# Shaping a nanobody against a baseplate protein

The target is a baseplate protein from Alphaproteobacteria, or possibly one domain of it.

Target sequence: MTGSRKFLGSGLAFPLRVTPRGGIETASEERLVQQSIWVILSTAKGEMQRNPRFGCGIHDLVFTNNIPANRAQIAHQVRAALLEWERRIDLVDVRVEQGEAPNQLLIGIDYRLRANHAYGNLVYPFHLFDQGGSSRAA

Starting nanobody, numbered sequentially along the chain rather than by an antibody scheme: QVQLQESGGGLVQAGGSLRLSCAGSGRTISTYNMAWFRQAPGKEREFVSSITPGGDNTVYRDSVKGRFTIARDNAANAVYLQMNSLKPEDTAVYYCAALDPATGAIYWGQGTQVTVSS

Structure prediction before any mutation:
């Protein structure tokens, strides 16, 4: 049992798995990779002063409409950022699907660790600005 | 919760300049995506410009590119819109907007009137 996983709540996106005793380095590497993926996706380019090229271009897209072409552009930006900044994985798939809220997209990322060929998955919630104007917080 | 207050609107002749300010209060806006929108009478609200939390990436509506500049000052908890070479078609109420990327919450200011006389 790996109760030290970072994701909480009823909709866990990160699968729980039992790691072999001899695989503690693999479990630590996967944890570090998932943390890195999260940091890459959550960082706007220019936000990190020491490396302004670091991050993901999805933050430039928050004010676009929720249509298939823009979802494809979001997927493209995610792929580009991970290929550049997370070298410990082979990227298997990136999907962008409608979340529960109208302005929420769920970015699903399937990957394979290069070190041991183990498959993994991460779901990153990304919010668009709703240009319809009816969903504003006061 | 964050509150947004625009200022700097007014009456200006075509070709003139104005600088709009949007002050955040209640919470820092340094991690938010910030934008300006505008709404002319009888028209739908339209996107004008946006800026990412890091400040390096800006987006502009095509009709304002080269004339308007968005900037943020996180120390002052504020966002600005410098409007140069104003045209009568820029006449509108200008709104500051914020998106909290962590929660998806959206906040609007009350708006400031910009009137460009020909």
């Amino acid at each position: 049992m790996t109760g030290s996983r970072k994701f909480l709540g009823s909709g866990l996106a990160f699968p729980l798995r039992v790691t072999p005793r001899g695989g503690i380095e693999t479990a630590s590497e996967e944890r570090l990779v998932q943390q890195s993926i999260w940091v890459i996706l959550s960082t706007a380019k220019g936000e990190m002063q020491r490396n302004p090229r670091f991050g993901c271009g999805i933050h430039d897209l928050v004010f676009t409409n929720n249509i298939p072409a823009n979802r494809a552009q979001i997927a493209h930006q995610v792929r580009a950022a991970l290929l550049e900044w997370e070298r410990r994985i082979d990227l298997v798939d990136v999907r962008v699907e409608q979340g529960e809220a109208p302005n929420q997209l769920l970015i699903g990322i399937d990957y394979r660790l290069r070190a041991n060929h183990a498959y993994g998955n991460l779901v990153y919630p990304f919010h668009l600005f709703d240009q319809g104007g009816s969903s504003r917080a006061a | 919760q964050v509150q947004l207050q625009e200022s700097g609107g007014g009456l200006v002749q075509a070709g003139g300049s104005l600088r709009l300010s949007c002050a955040g209060s209640g919470r820092t806006i340094s991690t938010y995506n910030m934008a300006w929108f505008r709404q002319a009478p009888g028209k739908e609200r339209e996107f004008v410009s946006s800026i990412t939390p890091g400040g390096d990436n800006t987006v502009y509506r095509d009709s304002v590119k080269g004339r308007f500049t968005i900037a943020r000052d996180n120390a002052a908890n504020a966002v600005y819109l410098q409007m140069n070479s104003l045209k009568p078609e820029d006449t509108a109420v200008y709104y500051c907007a914020a998106l909290d990327p962590a929660t998806g919450a959206i906040y609007w200011g009350q708006g400031t009137q910009v009137t460009v006389s020909s």

All structures and outcomes here are computed predictions, and none was measured in an experiment.

## CDR2 and CDR3

Problem: With the starting nanobody as the baseline, how does S50N+L99A, in CDR2 and CDR3, fare?

Solution: It ranks worse. In the baseline, binder S50 rests against target F63, and binder L99 against target H127 and F129. The mutant has no reliably predicted pose. Shortening leucine to alanine may remove useful nonpolar surface, but the two replacements cannot be judged separately here.

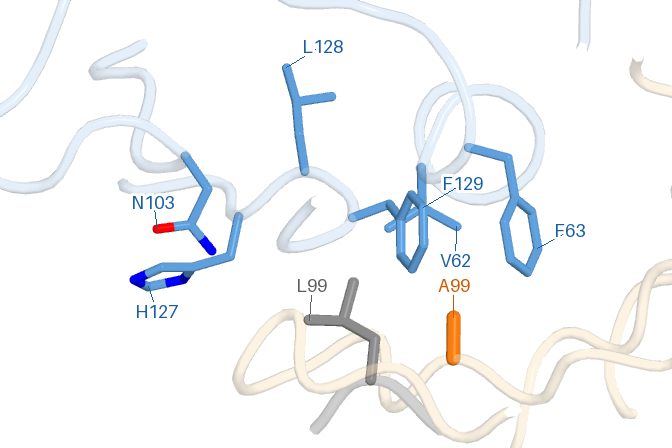
L99A, with the old side chain in gray, the new one in orange and target residues, including H127 and F129, in blue. Each close-up shows one of several predicted models, with close polar atoms joined by dashes; the text goes by what most predictions agree on, which may be fewer bonds.

Problem: What happens with N57S+I106R, in the same two loops?

Solution: This mutant ranks far better and becomes the baseline. Binder N57 hydrogen-bonds to the backbone of target K45, whereas the shorter serine bonds to target D60. Arginine at 106 keeps isoleucine's contact with target F129, adds a hydrogen bond to that residue's backbone and reaches target N103. Binder L99 also picks up target L128. Arginine plausibly suits this loop because its long stem can lie against a ring while its tip donates hydrogen bonds, though either replacement could drive the gain.

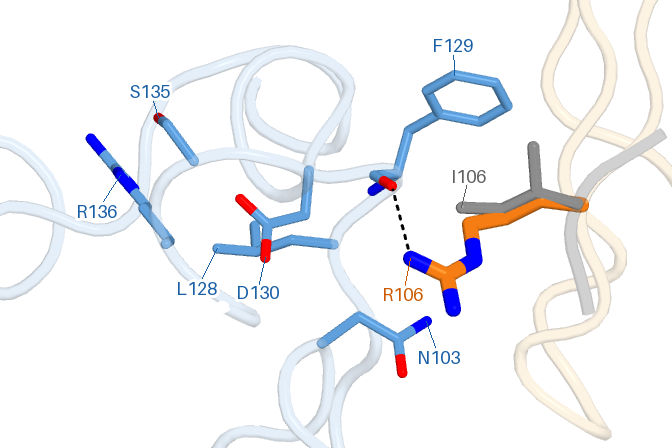
I106R, shown with target N103, F129 and D130.

Problem: How does L99Q+R106L, entirely within CDR3, compare with the new baseline?

Solution: It ranks far worse. Baseline L99 lies against target V62, H127, L128 and F129, while binder R106 bonds to the F129 backbone. The mutant cannot be placed with confidence. Glutamine brings a polar amide into a largely nonpolar patch, and leucine's side chain cannot donate a hydrogen bond, so both may contribute.

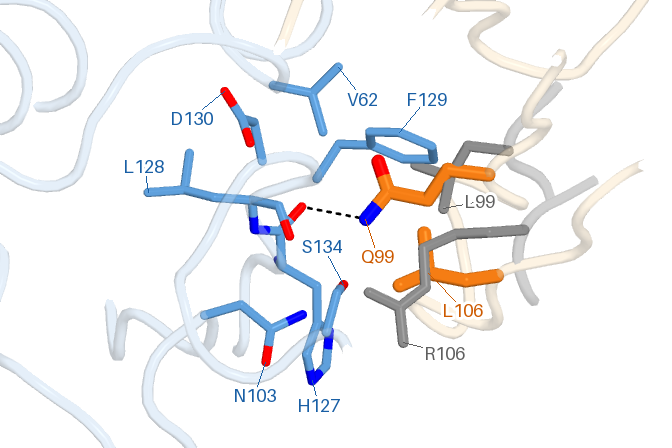
L99Q+R106L among target V62, N103, H127, L128 and F129.

Problem: What does G104F alone do in CDR3?

Solution: The mutant ranks far worse. The backbone of binder G104 hydrogen-bonds to target N103, but phenylalanine leans on target H127 instead. Binder P101 loses its backbone hydrogen bond to H127, and binder L99 loses target L128. The ring seems to win its contact by disturbing the surrounding loop.

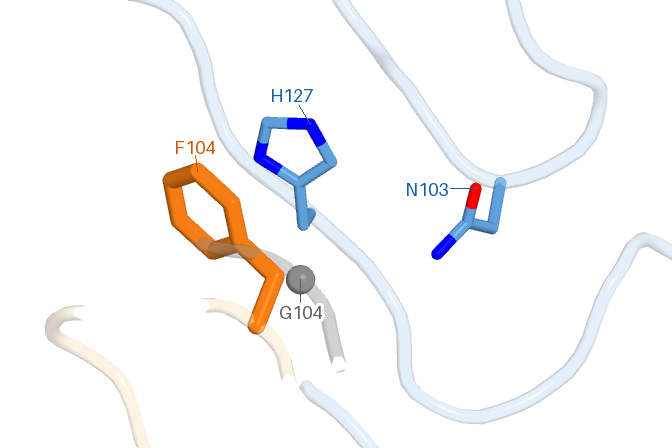
G104F beside target N103 and H127.

Problem: Where does S50D+D56N, which moves a negative charge within CDR2, rank?

Solution: About level with the baseline, so it is not carried forward. Binder position 50 still meets target F63, and position 56 still meets target G46. Binder N33 gains a hydrogen bond to the backbone of target H59, with no evident net benefit. The replacements could each be harmless, or their effects could cancel.

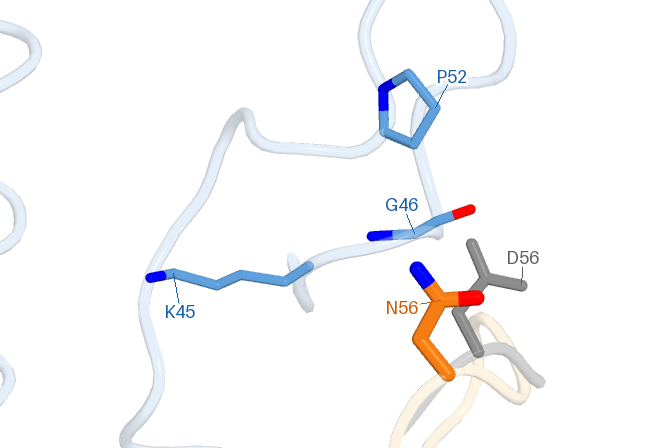
D56N with target K45, G46 and P52.

Problem: Back in CDR3, what comes of G104D?

Solution: It ranks worse. The backbone bond to target N103 disappears, aspartate finds no lasting partner, and the pose shifts. Binder R45 gains a salt bridge with target D130 and a hydrogen bond to the backbone of target S134, while binder F47 meets target T64. Meanwhile binder N33, T52 and D56 lose target V62, H59 and G46, respectively. The new contacts apparently do not make up for the old arrangement.

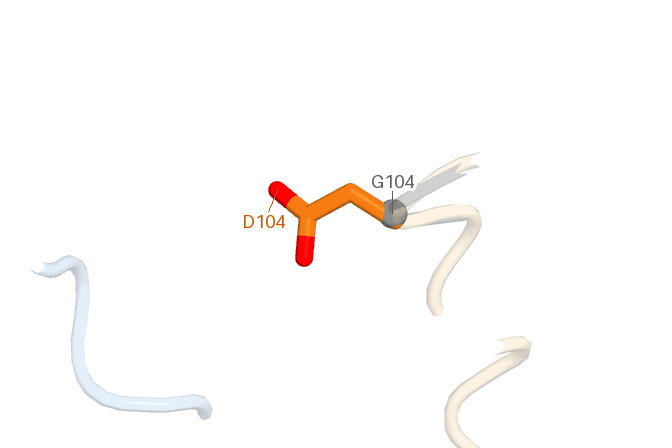
G104D, with the old binder laid onto the new pose and no target residue near enough to draw.

## Around target F63

Problem: How does the CDR1 mutant M34W+A35I do?

Solution: It ranks far worse than the baseline. Binder M34 only grazes target F63, and tryptophan makes no stable target contact. Binder A35 sits against F63, whereas isoleucine meets target F129. Binder N33, F37 and S50 all lose F63, although binder V59 gains it and N33 bonds to the backbone of target H59. The added bulk probably disrupts the seat for the F63 ring.

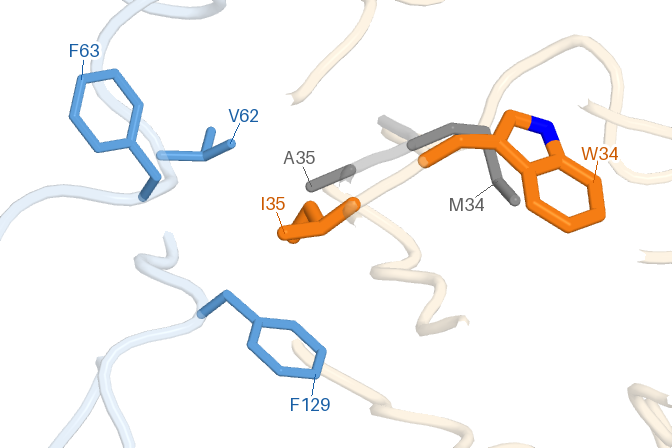
M34W+A35I with target V62, F63 and F129.

Problem: What is the effect of S50N on its own in CDR2?

Solution: A far worse ranking. Asparagine touches target F63 as serine does, but binder P101 loses its backbone bond to target H127. Size alone is an unlikely cause, since the similarly sized aspartate is tolerated alongside D56N. The contacts do not fully explain the drop.

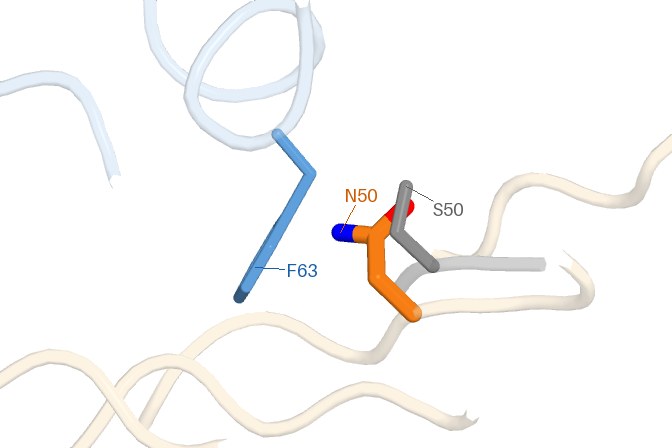
S50N next to target F63.

Problem: How does S50T+G104W, spanning CDR2 and CDR3, rank?

Solution: Far worse, and no trustworthy pose emerges. In the baseline, binder S50 touches target F63 and binder G104 bonds to target N103. Given G104F and G104D, tryptophan is a reasonable suspect, since the loop may need glycine's small size or backbone freedom. Threonine's share is unknown.

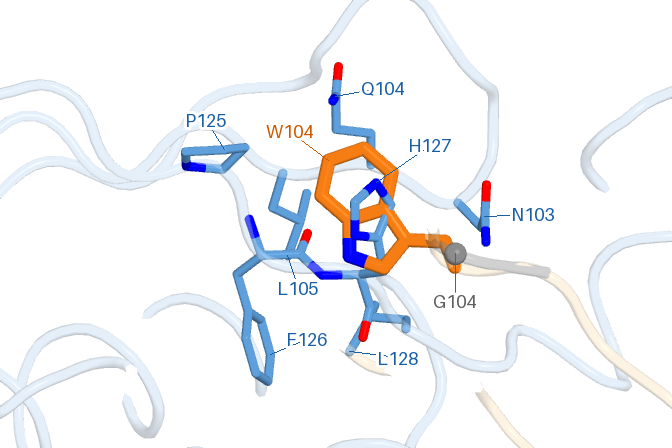
G104W, with the mutant laid onto the earlier design's pose, near target N103, P125, F126 and H127.

## The flanking loops at target E47 and F129

Problem: What follows from G54S in CDR2?

Solution: The mutant ranks better, and G54S joins N57S+I106R in the baseline. Glycine only brushes target G46 and E47, whereas serine settles against E47. Binder D56 also reaches E47, while binder T52 loses target H59. A small polar side chain appears to improve the fit against this charged stretch of loop.

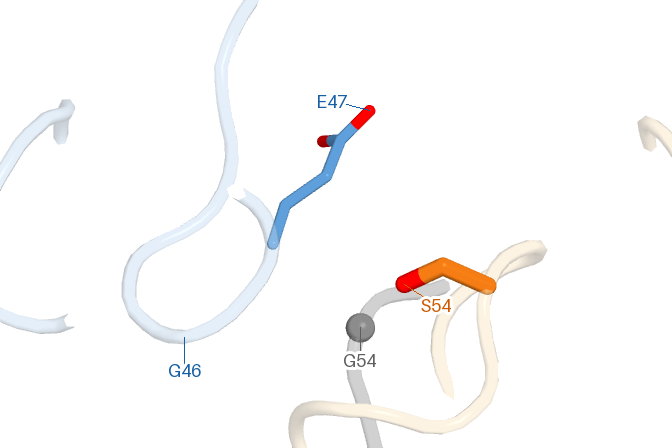
G54S beside target G46 and E47.

Problem: How does R106Q+Y107L in CDR3 measure up?

Solution: It ranks worse. Glutamine keeps target F129 but trades target N103 for D130, and its hydrogen bond goes to the backbone of D130 instead of F129. Binder position 107 skims F129 with either side chain. Binder L99 gains target F63, and binder D56 loses target E47. Arginine's reach or charge may matter, but so may the missing tyrosine.

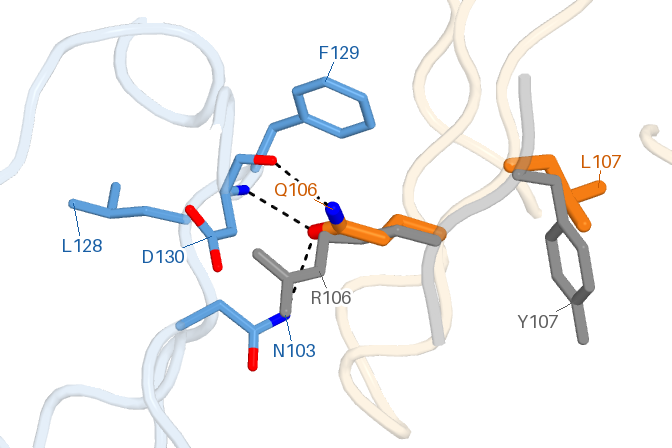
R106Q+Y107L with target N103, L128, F129 and D130.

## The helix at target D60 and its neighbors

Problem: What does A35R+G104A, in CDR1 and CDR3, bring?

Solution: This pair ranks far worse. Baseline A35 contacts target F63 and baseline G104 bonds to target N103, but the mutant's placement is too uncertain to read. A long, charged arginine is probably hard to fit beside F63, and even alanine could constrain the CDR3 backbone. Neither effect is isolated.

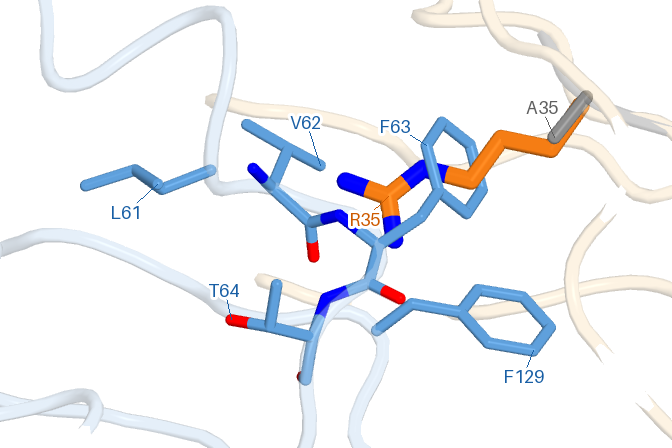
A35R, with the mutant laid onto the earlier design's pose, among target V62, F63 and F129.

Problem: Where does N33G+S57L, in CDR1 and CDR2, land?

Solution: It ranks far worse. Binder N33 lies against target V62 and F63, while glycine scarcely reaches F63. Leucine at 57 exchanges serine's hydrogen bond to target D60 for contact with target A44. Binder D56 also loses target G46, and binder L99 loses target V62 and H127. Both replacements remove contacts around the helix, which may explain the fall.

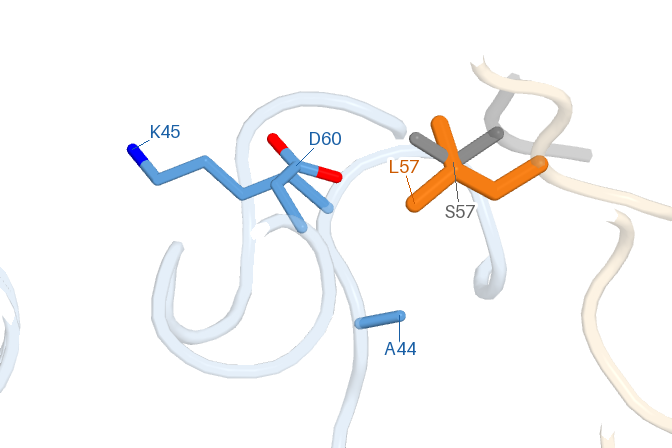
S57L with target A44, K45 and D60.

Problem: What about S50I+V59G, both in CDR2?

Solution: The ranking is far worse. Binder S50 and V59 touch target F63 and D60, respectively, in the baseline, and the mutant yields no dependable pose. Branched isoleucine might fit poorly against the ring, or glycine might leave a gap beside the helix.

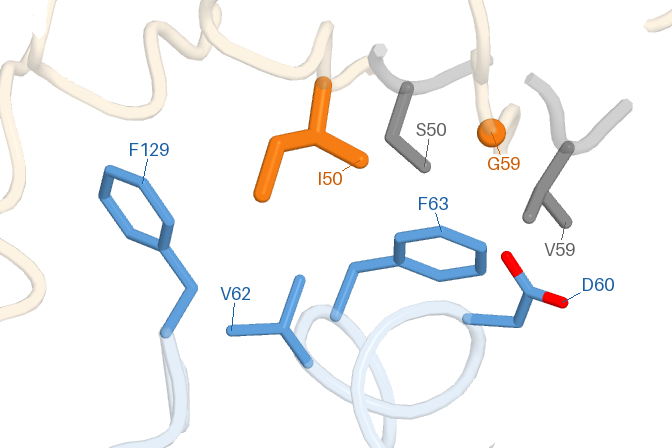
S50I+V59G with target D60, V62, F63 and F129.

Problem: How does the single CDR1 replacement N33L fare?

Solution: It ranks far worse. Leucine contacts target V62 and F63 just as asparagine does, and binder L99 loses target L128. That modest change explains little. Position 33 may favor a polar group or asparagine's flatter shape, despite its nonpolar partners.

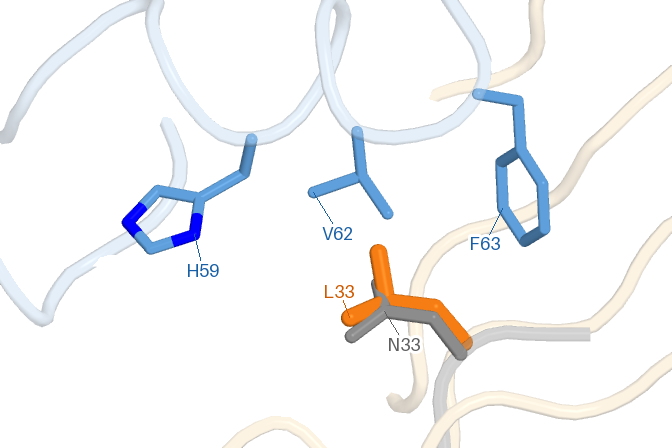
N33L near target H59, V62 and F63.

Problem: What is the result of N33D+D56S, across CDR1 and CDR2?

Solution: It ranks better, and both replacements enter the baseline. Binder D33 keeps target V62 and F63, and binder S56 keeps target G46 and E47, so the contacts do not reveal why. Aspartate preserves asparagine's shape, while serine removes a negative charge beside the acidic E47. Less repulsion there is plausible, but neither replacement is tested alone.

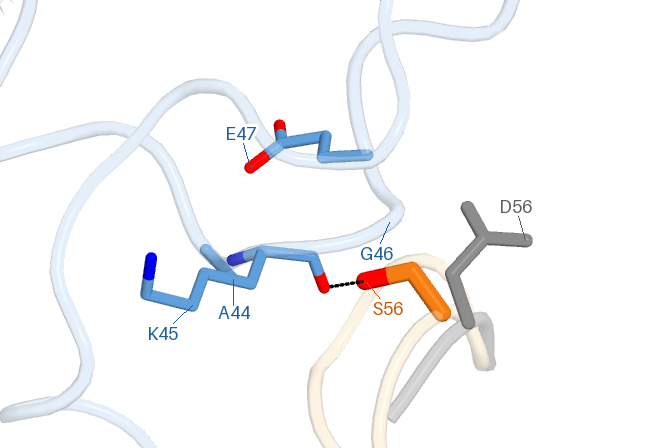
D56S alongside target A44, K45, G46 and E47.

Problem: How does S56P+A98V, in CDR2 and CDR3, compare?

Solution: The mutant ranks worse, and the baseline stands. Binder S56 lies along target G46 and E47, whereas proline holds no consistent contact, although binder S54 gains contact with E47. Binder position 98 remains at the fringe of target F129. Proline's rigid backbone may reshape CDR2, but valine could also play a part.

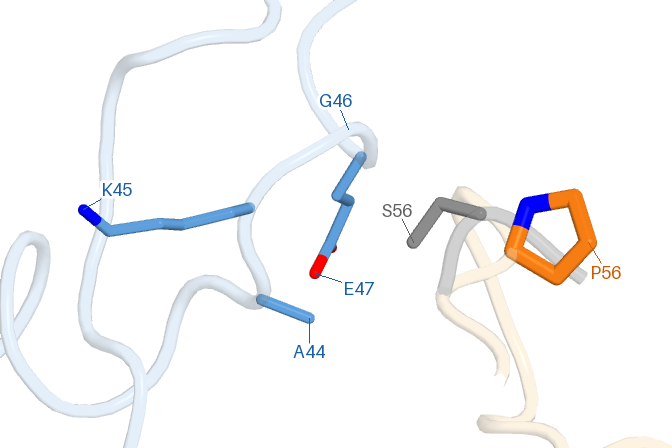
S56P with target A44, K45, G46 and E47.

## The whole interface

The best design carries N33D+G54S+D56S+N57S+I106R. It ranks far better than the starting nanobody, and its interface is predicted with confidence.

Final sequence: QVQLQESGGGLVQAGGSLRLSCAGSGRTISTYDMAWFRQAPGKEREFVSSITPSGSSTVYRDSVKGRFTIARDNAANAVYLQMNSLKPEDTAVYYCAALDPATGARYWGQGTQVTVSS

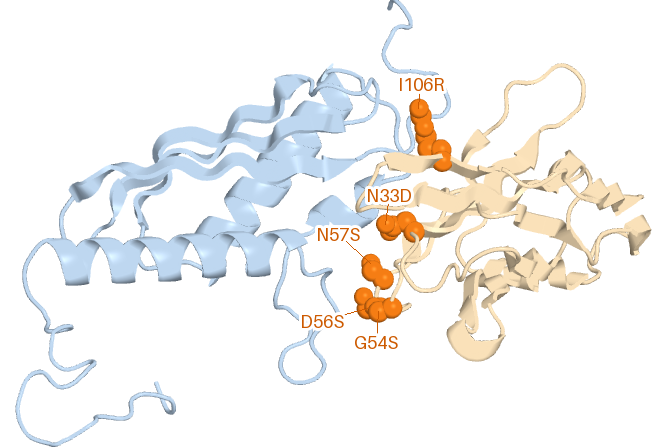
The whole final complex, with the target in pale blue, the binder in pale orange and the side chains that differ from the start as orange spheres.

The predictions favor a binder built around two aromatic residues of the target, F63 and F129. Binder D33, A35, F37, F47 and S50 surround F63, combining framework rings with small or polar side chains. Binder A97, L99, R106 and W108 meet F129. The nonpolar L99 also links target V62 to H127, while the long R106 reaches target N103 and hydrogen-bonds to the backbones of F129 and D130.

Around this core, the predictions favor keeping binder P101 and G104, whose backbones bond to target H127 and N103. In CDR2 they favor small polar residues: serines at 54 and 56 near target E47, and serine at 57 as a hydrogen-bond partner for target D60, with binder V59 alongside.

The clearest things to avoid, each tested alone, are phenylalanine or aspartate at binder position 104, leucine at 33 and asparagine at 50. Paired replacements argue more tentatively against bulk at 35, branching at 50, proline at 56 and the loss of L99, R106 or S57. Across these predictions, a new contact seldom pays when it disturbs those already in place.